# Single-residue changes in a minibinder against a DUF1573 protein

The target is a DUF1573 domain-containing protein from Crocinitomix, and the sequence used may represent one domain of it. The modelled site spans several strands and neighbouring loops, with a mixture of charged, polar and hydrophobic side chains. The binder is a helical protein of 81 residues.

Target sequence: MKKLILIAGIALTITACTSNEGANDEARRTEYAKFLDSPTTIEYDEEVFNFGEVKEGEMVKHTFKFTNTGDEQLILVNVNGSCGCTVPESWPKHPIAPGEGGEISVVFNTNDRVGKAQKSIRIEANTAPVSTTAVQLVGTVVE

Starting binder sequence: SALDALIRERLAEEDEDDDTYWFVVLFRDVVASARRGGYLNEETAEYIAREFRRTPDLDNFPESRENLEELAEALRRAAAQ

Here is the predicted structure of the unmutated complex.
């Protein structure tokens, strides 16, 4: 598939705080703005993890791997679960060079979630044609 | 637009505790990210639909599959305008 780097205008806006800011804060904002103007592509080794059947009360932990498949630096701006029950534990906060990858570790708390589950983890990054991608946990929680 | 109206309708019908609700929210957010970037055309609409069909295990979530097909068609029509 041919990569399309037509428009650098990814819609994420970084809002500056009004608190006392140092010189490092300005450098951080400039770094993010640069990445927003230079989109890349991301590929996940697996986009869906099937955890099978687990008993209510267990914590489902999984690590998703990704690769920067484009020609520009990749930065993950944010990683969020679909509900309060699914929380990212760790994800790289530094830029990732072309051809390199990283890991996103997540936990799903199965309390009060008996039944079939389809939990999304949303990733915001400087990617095109979409800057929001997702990976999913699917399975069944039993009593 | 018709797509935006369909999304709003599906979100109003679902409980926030339901995974089907969050599937529609994800679809909305992915489309919005393409819109903000100026990439929303027929090629991107097809790309989005293809990625959604591939990412979730929809055989076990028939309501999400039904929603996806309706949303993908509405997206394709919106992108063709």
């Amino acid at each position: 598939m041919k990569k399309l780097i037509l428009i650098a205008g990814i819609a994420l806006t970084i809002t500056a705080c009004t608190s006392n800011e140092g010189a490092n804060d300005e450098a951080r904002r400039t770094e993010y703005a640069k990445f927003l103007d230079s989109p890349t592509t991301i590929e996940y080794d697996e986009e869906v993890f099937n955890f099978g059947e687990v008993k209510e009360g267990e914590m489902v932990k999984h690590t998703f791997k990704f690769t920067n498949t484009g020609d520009e630096q990749l930065i993950l701006v944010n990683v969020n679960g679909s509900c309060g029950c699914t929380v990212p534990e760790s994800w790289p906060k530094h830029p990732i060079a072309p051809g390199e990858g990283g890991e996103i570790s997540v936990v799903f708390n199965t309390n009060d979630r008996v039944g079939k589950a389809q939990k999304s983890i949303r990733i915001e990054a400087n990617t095109a044609p979409v800057s929001t991608t997702a990976v999913q946990l699917v399975g069944t929680v039993v009593e | 637009s018709a797509l935006d109206a369909l999304i709003r309708e599906r979100l109003a019908e679902e409980d926030e505790d339901d995974d089907t609700y969050w599937f529609v929210v994800l679809f909305r957010d992915v489309v919005a990210s393409a819109r903000r970037g100026g990439y929303l055309n027929e090629e991107t609409a097809e790309y989005i639909a293809r990625e959604f069909r591939r990412t979730p295990d929809l055989d076990n979530f028939p309501e999400s599959r039904e929603n996806l097909e309706e949303l993908a068609e509405a997206l394709r029509r919106a992108a063709a305008q």

All structures here are computed, and each outcome comes from comparing a prediction model's interface scores rather than from measurement. Each trial makes one change to the parent sequence, meaning the best design up to that point.

## Trial 1: T44->W

Binder T44, in helix 3, rests against P129 in a target loop. With tryptophan here, predicted binding is greatly reduced. The model finds no reliable placement for the binder, which suggests that the indole is too large for the space beside the proline.

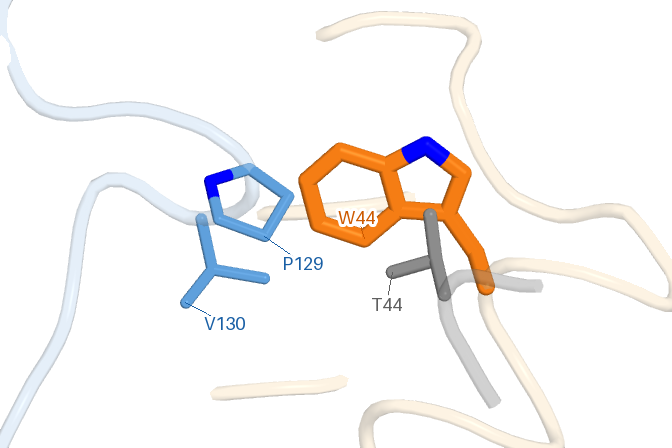
T44->W beside target P129 and V130, with the old side chain gray, the new one orange and target residues blue. Each close-up shows one of several predicted models, with close polar atoms joined by dashes; the discussion ignores those that don't recur across predictions.

## Trial 2: A34->L

Binder A34, in helix 2, only grazes target P129 and V130. The leucine variant is far inferior by the score. Its docking is uncertain, and a plausible explanation is that the longer side chain crowds a place where helix and loop approach closely.

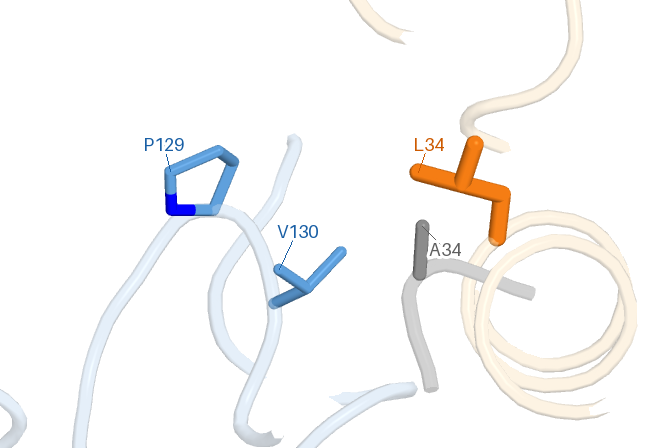
A34->L with target P129 and V130.

## Trial 3: T44->N

Asparagine replaces the binder threonine that lies against target P129. The result is a poorer predicted binder. N44 still meets P129 and also reaches target L4, but the binder shifts position. Together with T44->W, this suggests that threonine's compact, partly nonpolar shape suits the proline better than an amide or a large ring does.

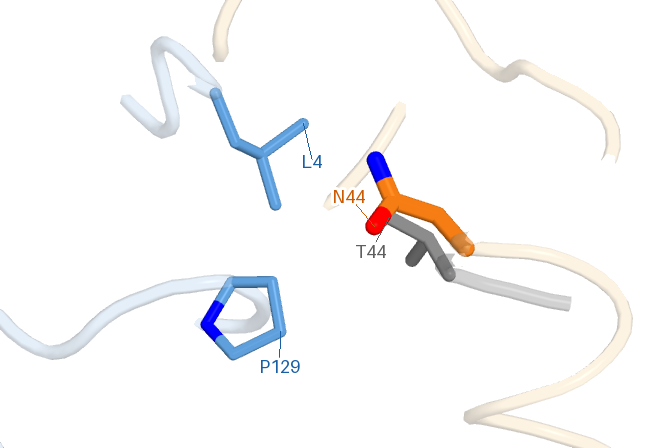
T44->N with target L4 and P129.

## Trial 4: G38->L

Binder G38 lies in the loop between helices 2 and 3 and has no consistent contact with the target. Leucine sharply reduces predicted binding. No dependable complex emerges, and lost contacts cannot account for this. Glycine may allow a backbone turn that other residues adopt poorly.

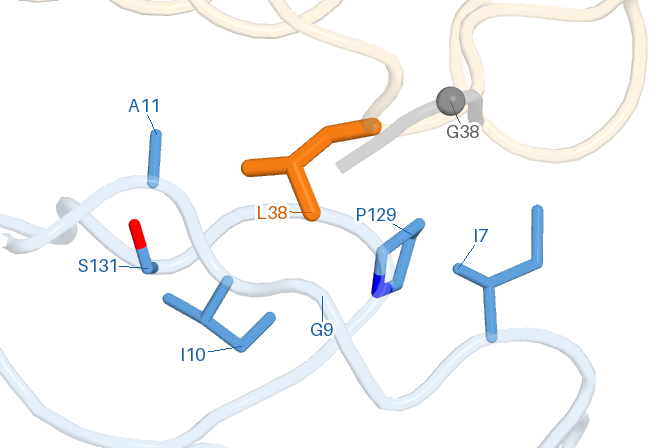
G38->L laid onto the parent's pose, with target I7, I10, A11, P129 and S131 among the residues drawn.

## Trial 5: D17->Q

Binder D17, in the loop before helix 2, makes only marginal contact with target R113. Glutamine gives a much poorer predicted binder. The model cannot place this variant with confidence. The change removes a negative charge near an arginine, which may matter more than the light contact implies.

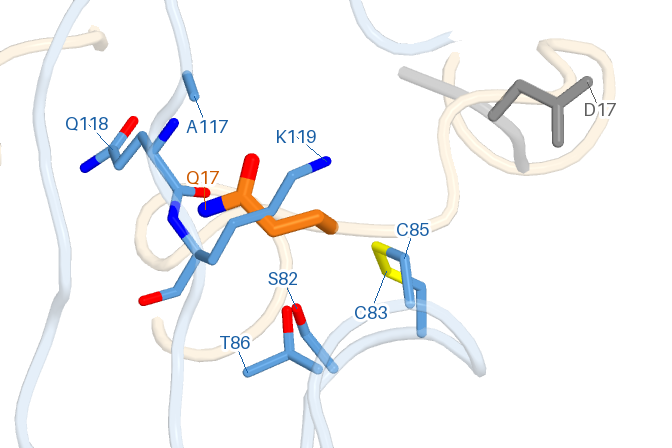
D17->Q laid onto the parent's pose, with target S82, C83, Q118 and K119 among the residues drawn.

## Trial 6: T55->I

Binder T55, at the end of helix 3, brushes target Q136. Predicted binding is improved by isoleucine, and the variant becomes the parent sequence. I55 lightly touches both Q118 and Q136 of the target. Isoleucine keeps threonine's branching while adding nonpolar surface, which may fit this strand face better, although such faint contacts explain little.

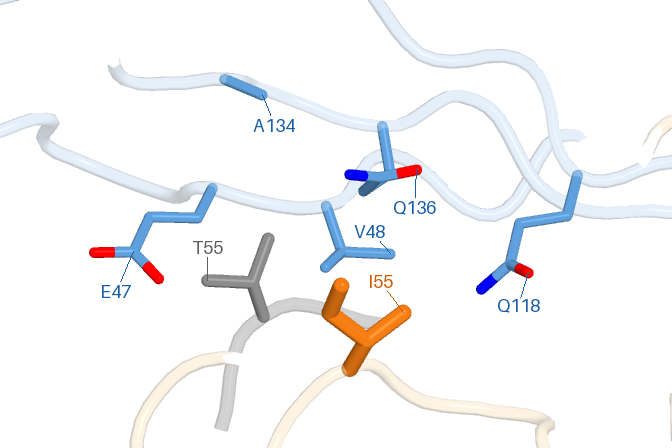
T55->I with target E47, V48, Q118, A134 and Q136.

## Trial 7: D17->E

In the parent sequence, now carrying I55, the backbone of binder D17 hydrogen bonds to target R113. With glutamate, predicted binding is essentially unchanged, and D17 stays. E17 has no persistent target contact, and a hydrogen bond from binder N60 to target K116 also disappears. Since glutamate is tolerated where glutamine was not, charge may count for more than a particular contact, though the two were tested in different parents.

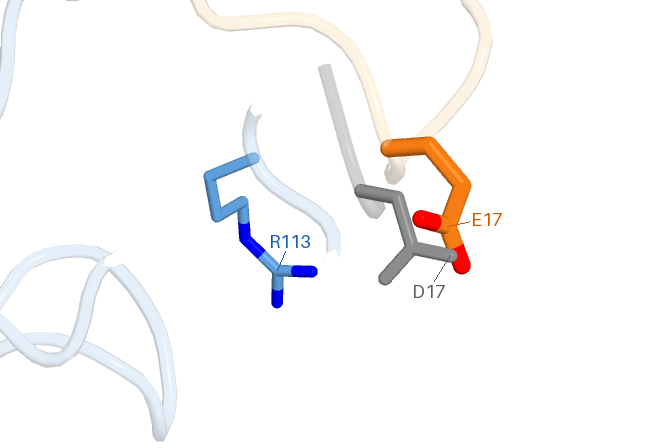
D17->E with target R113.

## Trial 8: Y47->W

Binder Y47, in helix 3, lays its ring against target P129. The tryptophan variant is inferior by the score and is set aside. W47 touches both P129 and V130, so the contacts do not explain the decline. A broader hydrophobic footprint is evidently no guarantee of a better prediction.

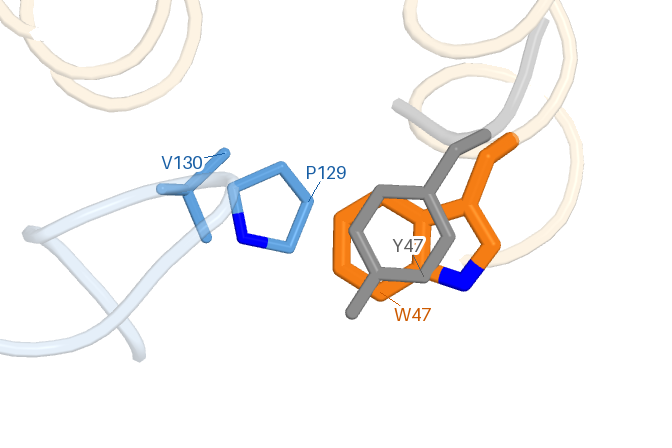
Y47->W with target P129 and V130.

## Trial 9: S33->A

Binder S33, in helix 2, sits against target S131 and hydrogen bonds to the backbone of S131 and T132. Alanine leaves predicted binding much reduced. The complex no longer has a well-defined arrangement. Only a hydroxyl has been removed, so its bonds to the target backbone probably help hold the helix in register.

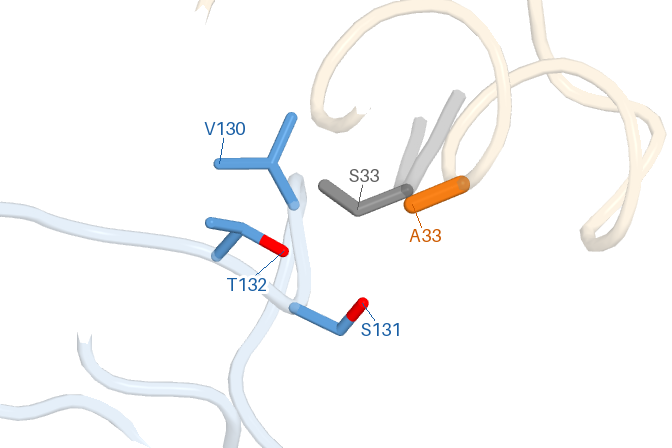
S33->A with target V130, S131 and T132.

## Trial 10: V25->E

Binder V25, in helix 2, lies just within reach of target R122. By the score, the glutamate variant is markedly inferior. E25 does form a salt bridge with R122, but the hydrogen bond from binder N60 to target K116 is lost. That bond also vanished in D17->E without penalty, so it is unlikely to be the whole cause. The new charge may compete with binder D29, which already pairs with R122, or disturb packing around the helix.

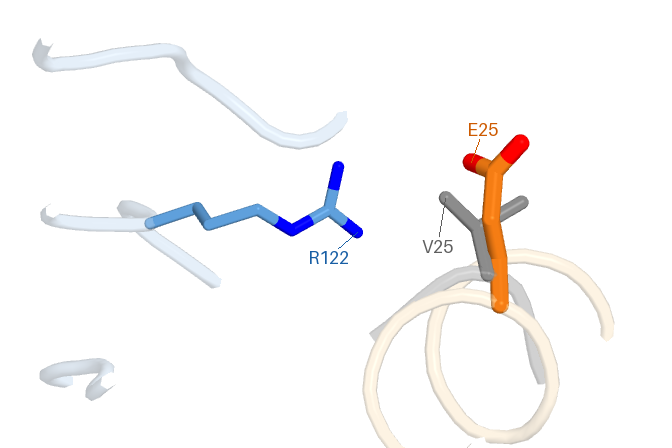
V25->E with target R122.

## Trial 11: P56->F

Binder P56, in the loop after helix 3, contacts target V48, and its backbone hydrogen bonds to target Q118. Phenylalanine yields a better predicted binder, so the parent sequence now carries both I55 and F56. The ring lies against target Q118 and Q136, while the backbones of binder I55 and D57 gain hydrogen bonds to Q118. The likely benefit is twofold: a flat ring covers the glutamine side chains, and removing proline lets the loop settle against the strand.

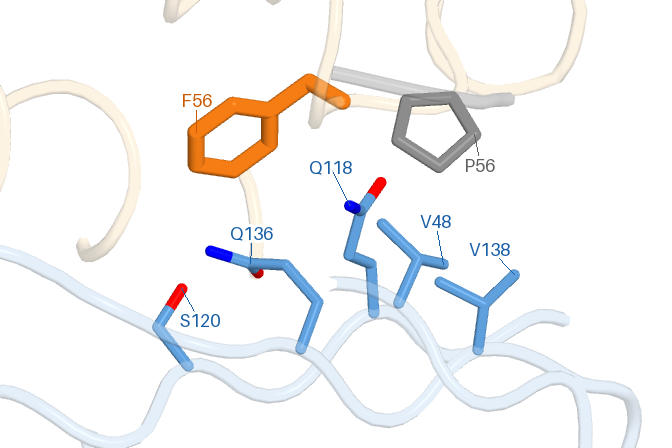
P56->F with target V48, Q118, S120, Q136 and V138.

## Trial 12: F56->Y

Tyrosine adds a hydroxyl to the binder ring that covers target Q118 and Q136. Predicted binding is about the same, and F56 is retained. Y56 keeps both contacts and hydrogen bonds to target S120, while the binder moves on the target. The shared ring seems to be the useful feature, with the extra bond bringing no net gain.

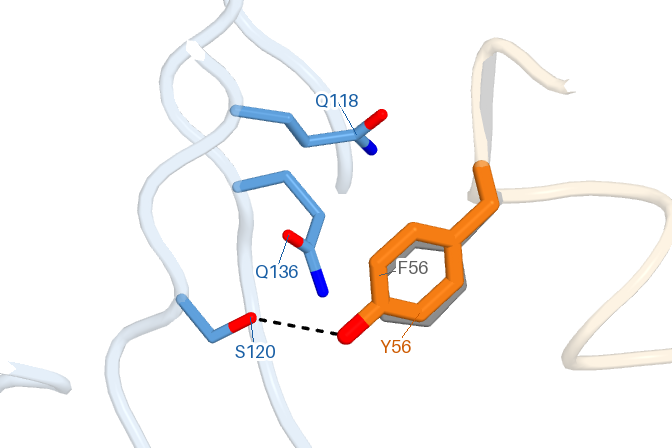
F56->Y with target Q118, S120 and Q136.

## Trial 13: D19->N

Binder D19, early in helix 2, lies against target Q118 and K119, hydrogen bonds to the Q118 backbone and forms a salt bridge with K119. Asparagine causes a large reduction in predicted binding. N19 retains only a glancing contact with Q118, the binder is displaced, and its I55 loses the backbone bond to Q118. Because the two side chains are so similar in shape, the carboxylate itself probably anchors this end of the interface.

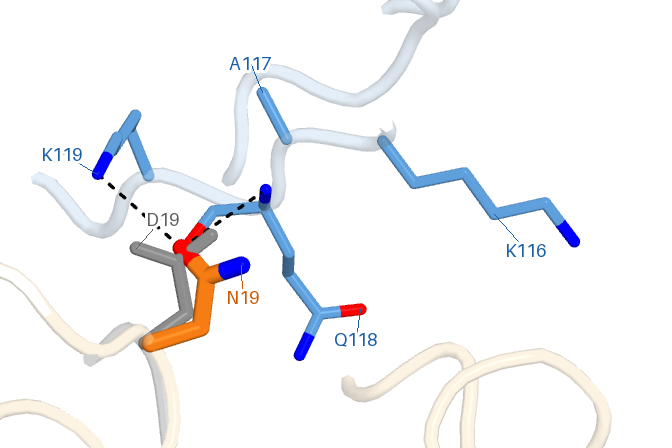
D19->N with target K116, A117, Q118 and K119.

## Trial 14: G38->A

Alanine adds a single methyl group to binder G38, the loop residue with no regular target partner. This variant is a far poorer predicted binder. As with leucine, the model settles on no trustworthy complex. That even a methyl is rejected supports the inference that the loop needs glycine's backbone freedom.

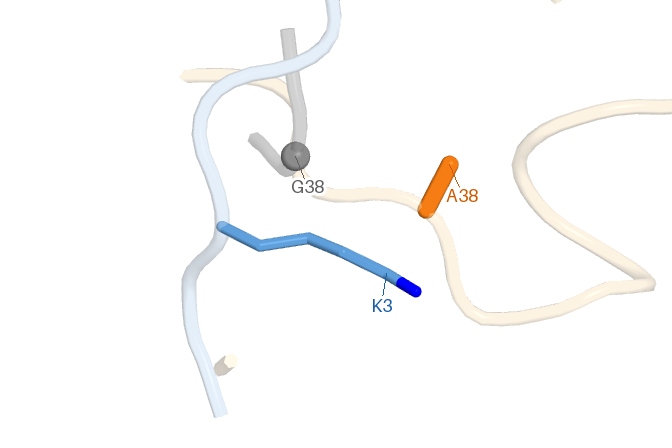
G38->A laid onto the parent's pose, with target K3.

## Trial 15: Y47->W

Tryptophan again replaces the binder tyrosine against target P129, this time in the parent sequence containing F56. Predicted binding is effectively unchanged, and Y47 remains. W47 reaches P129 and V130 just as in trial 8. The improved loop may make the interface more forgiving, but tryptophan offers no advantage in either parent.

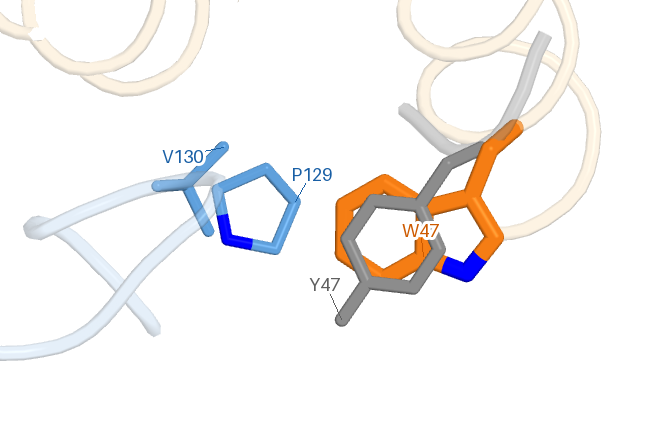
Y47->W in the F56 parent, with target P129 and V130.

## Trial 16: D29->Y

Binder D29, in helix 2, forms a salt bridge with target R122. Tyrosine makes the design far inferior by the score. The binder's position becomes uncertain. Loss of the charge pair is a likely cause, although its effect cannot be separated from that of the added bulk.

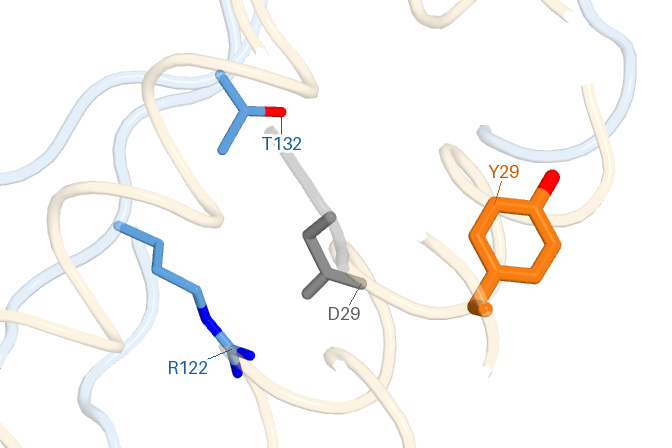
D29->Y laid onto the parent's pose, with target R122 and T132.

## Trial 17: V30->T

Binder V30, in helix 2, nestles against target V130 and T132. Predicted binding is strongly reduced with threonine. The binder relocates, leaving T30 without a stable target contact. Threonine nearly matches valine in shape, so the probable cost is putting a hydroxyl where the target favors a nonpolar methyl.

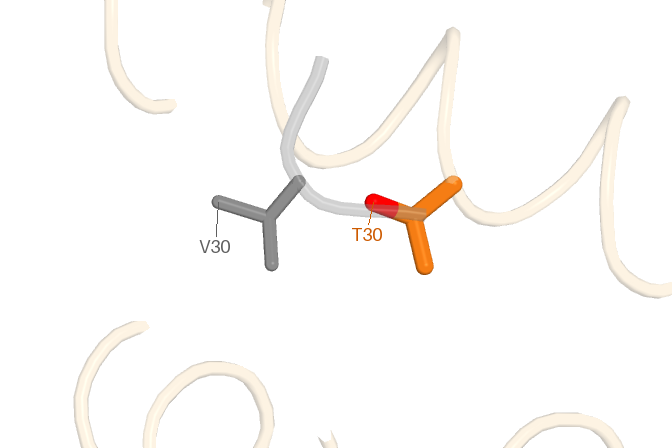
V30->T, with the old binder laid onto the new pose and no target residue near enough to draw.

## Trial 18: S33->D

Aspartate replaces the binder serine that hydrogen bonds to the backbone of target S131 and T132. The outcome is a much poorer predicted binder. D33 still hydrogen bonds to both residues, but among their backbones it keeps only that of T132. The binder shifts, and its T44 comes away from target P129. With S33->A, this suggests a need for a small, neutral hydrogen-bond donor, which a carboxylate cannot supply.

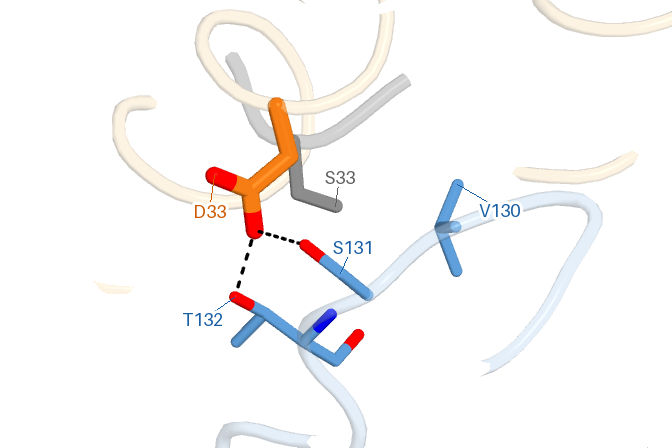
S33->D with target V130, S131 and T132.

## The resulting design

The best design carries T55->I and P56->F. It is far superior to the starting sequence by the score, and its interface is modelled with confidence.

Final binder sequence: SALDALIRERLAEEDEDDDTYWFVVLFRDVVASARRGGYLNEETAEYIAREFRRIFDLDNFPESRENLEELAEALRRAAAQ

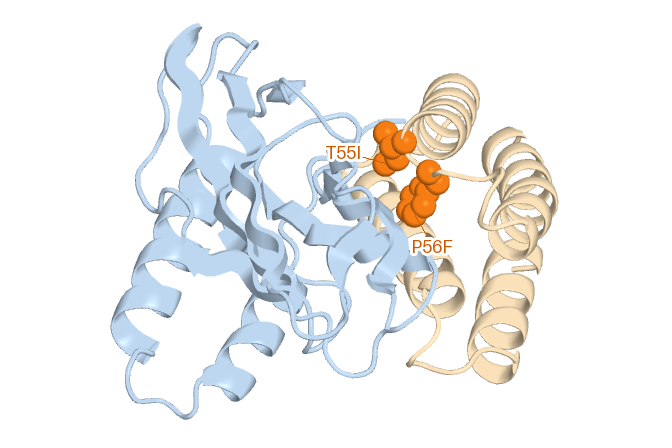
The final complex, with the target pale blue, the binder pale orange and the side chains that differ from the start as orange spheres.

## What the predictions favor

Along binder helix 2, the predictions favor acidic residues at D19 and D29, facing target K119 and R122, a nonpolar V30 against V130 and T132, and a small hydroxyl at S33 for the backbone of S131 and T132. Binder W22 on target S82 and C83, and L26 on R122 and A134, complete this face but were not varied. Near target R113, binder position 17 appears to need a negative charge.

Around target P129, the preference is for compact binder residues at A34 and T44, with an aromatic ring at 47 and glycine in the connecting loop at 38. The modelled gains come beside target Q118 and Q136, from isoleucine at binder position 55 and an aromatic ring at 56, where tyrosine does about as well as phenylalanine.

The predictions argue against neutralizing the acidic anchors, making V30 polar, replacing S33 or G38, and adding bulk at A34 or T44. They also caution against valuing a new contact for its own sake, since neither a second salt bridge to target R122 nor a hydrogen bond to target S120 improves predicted binding.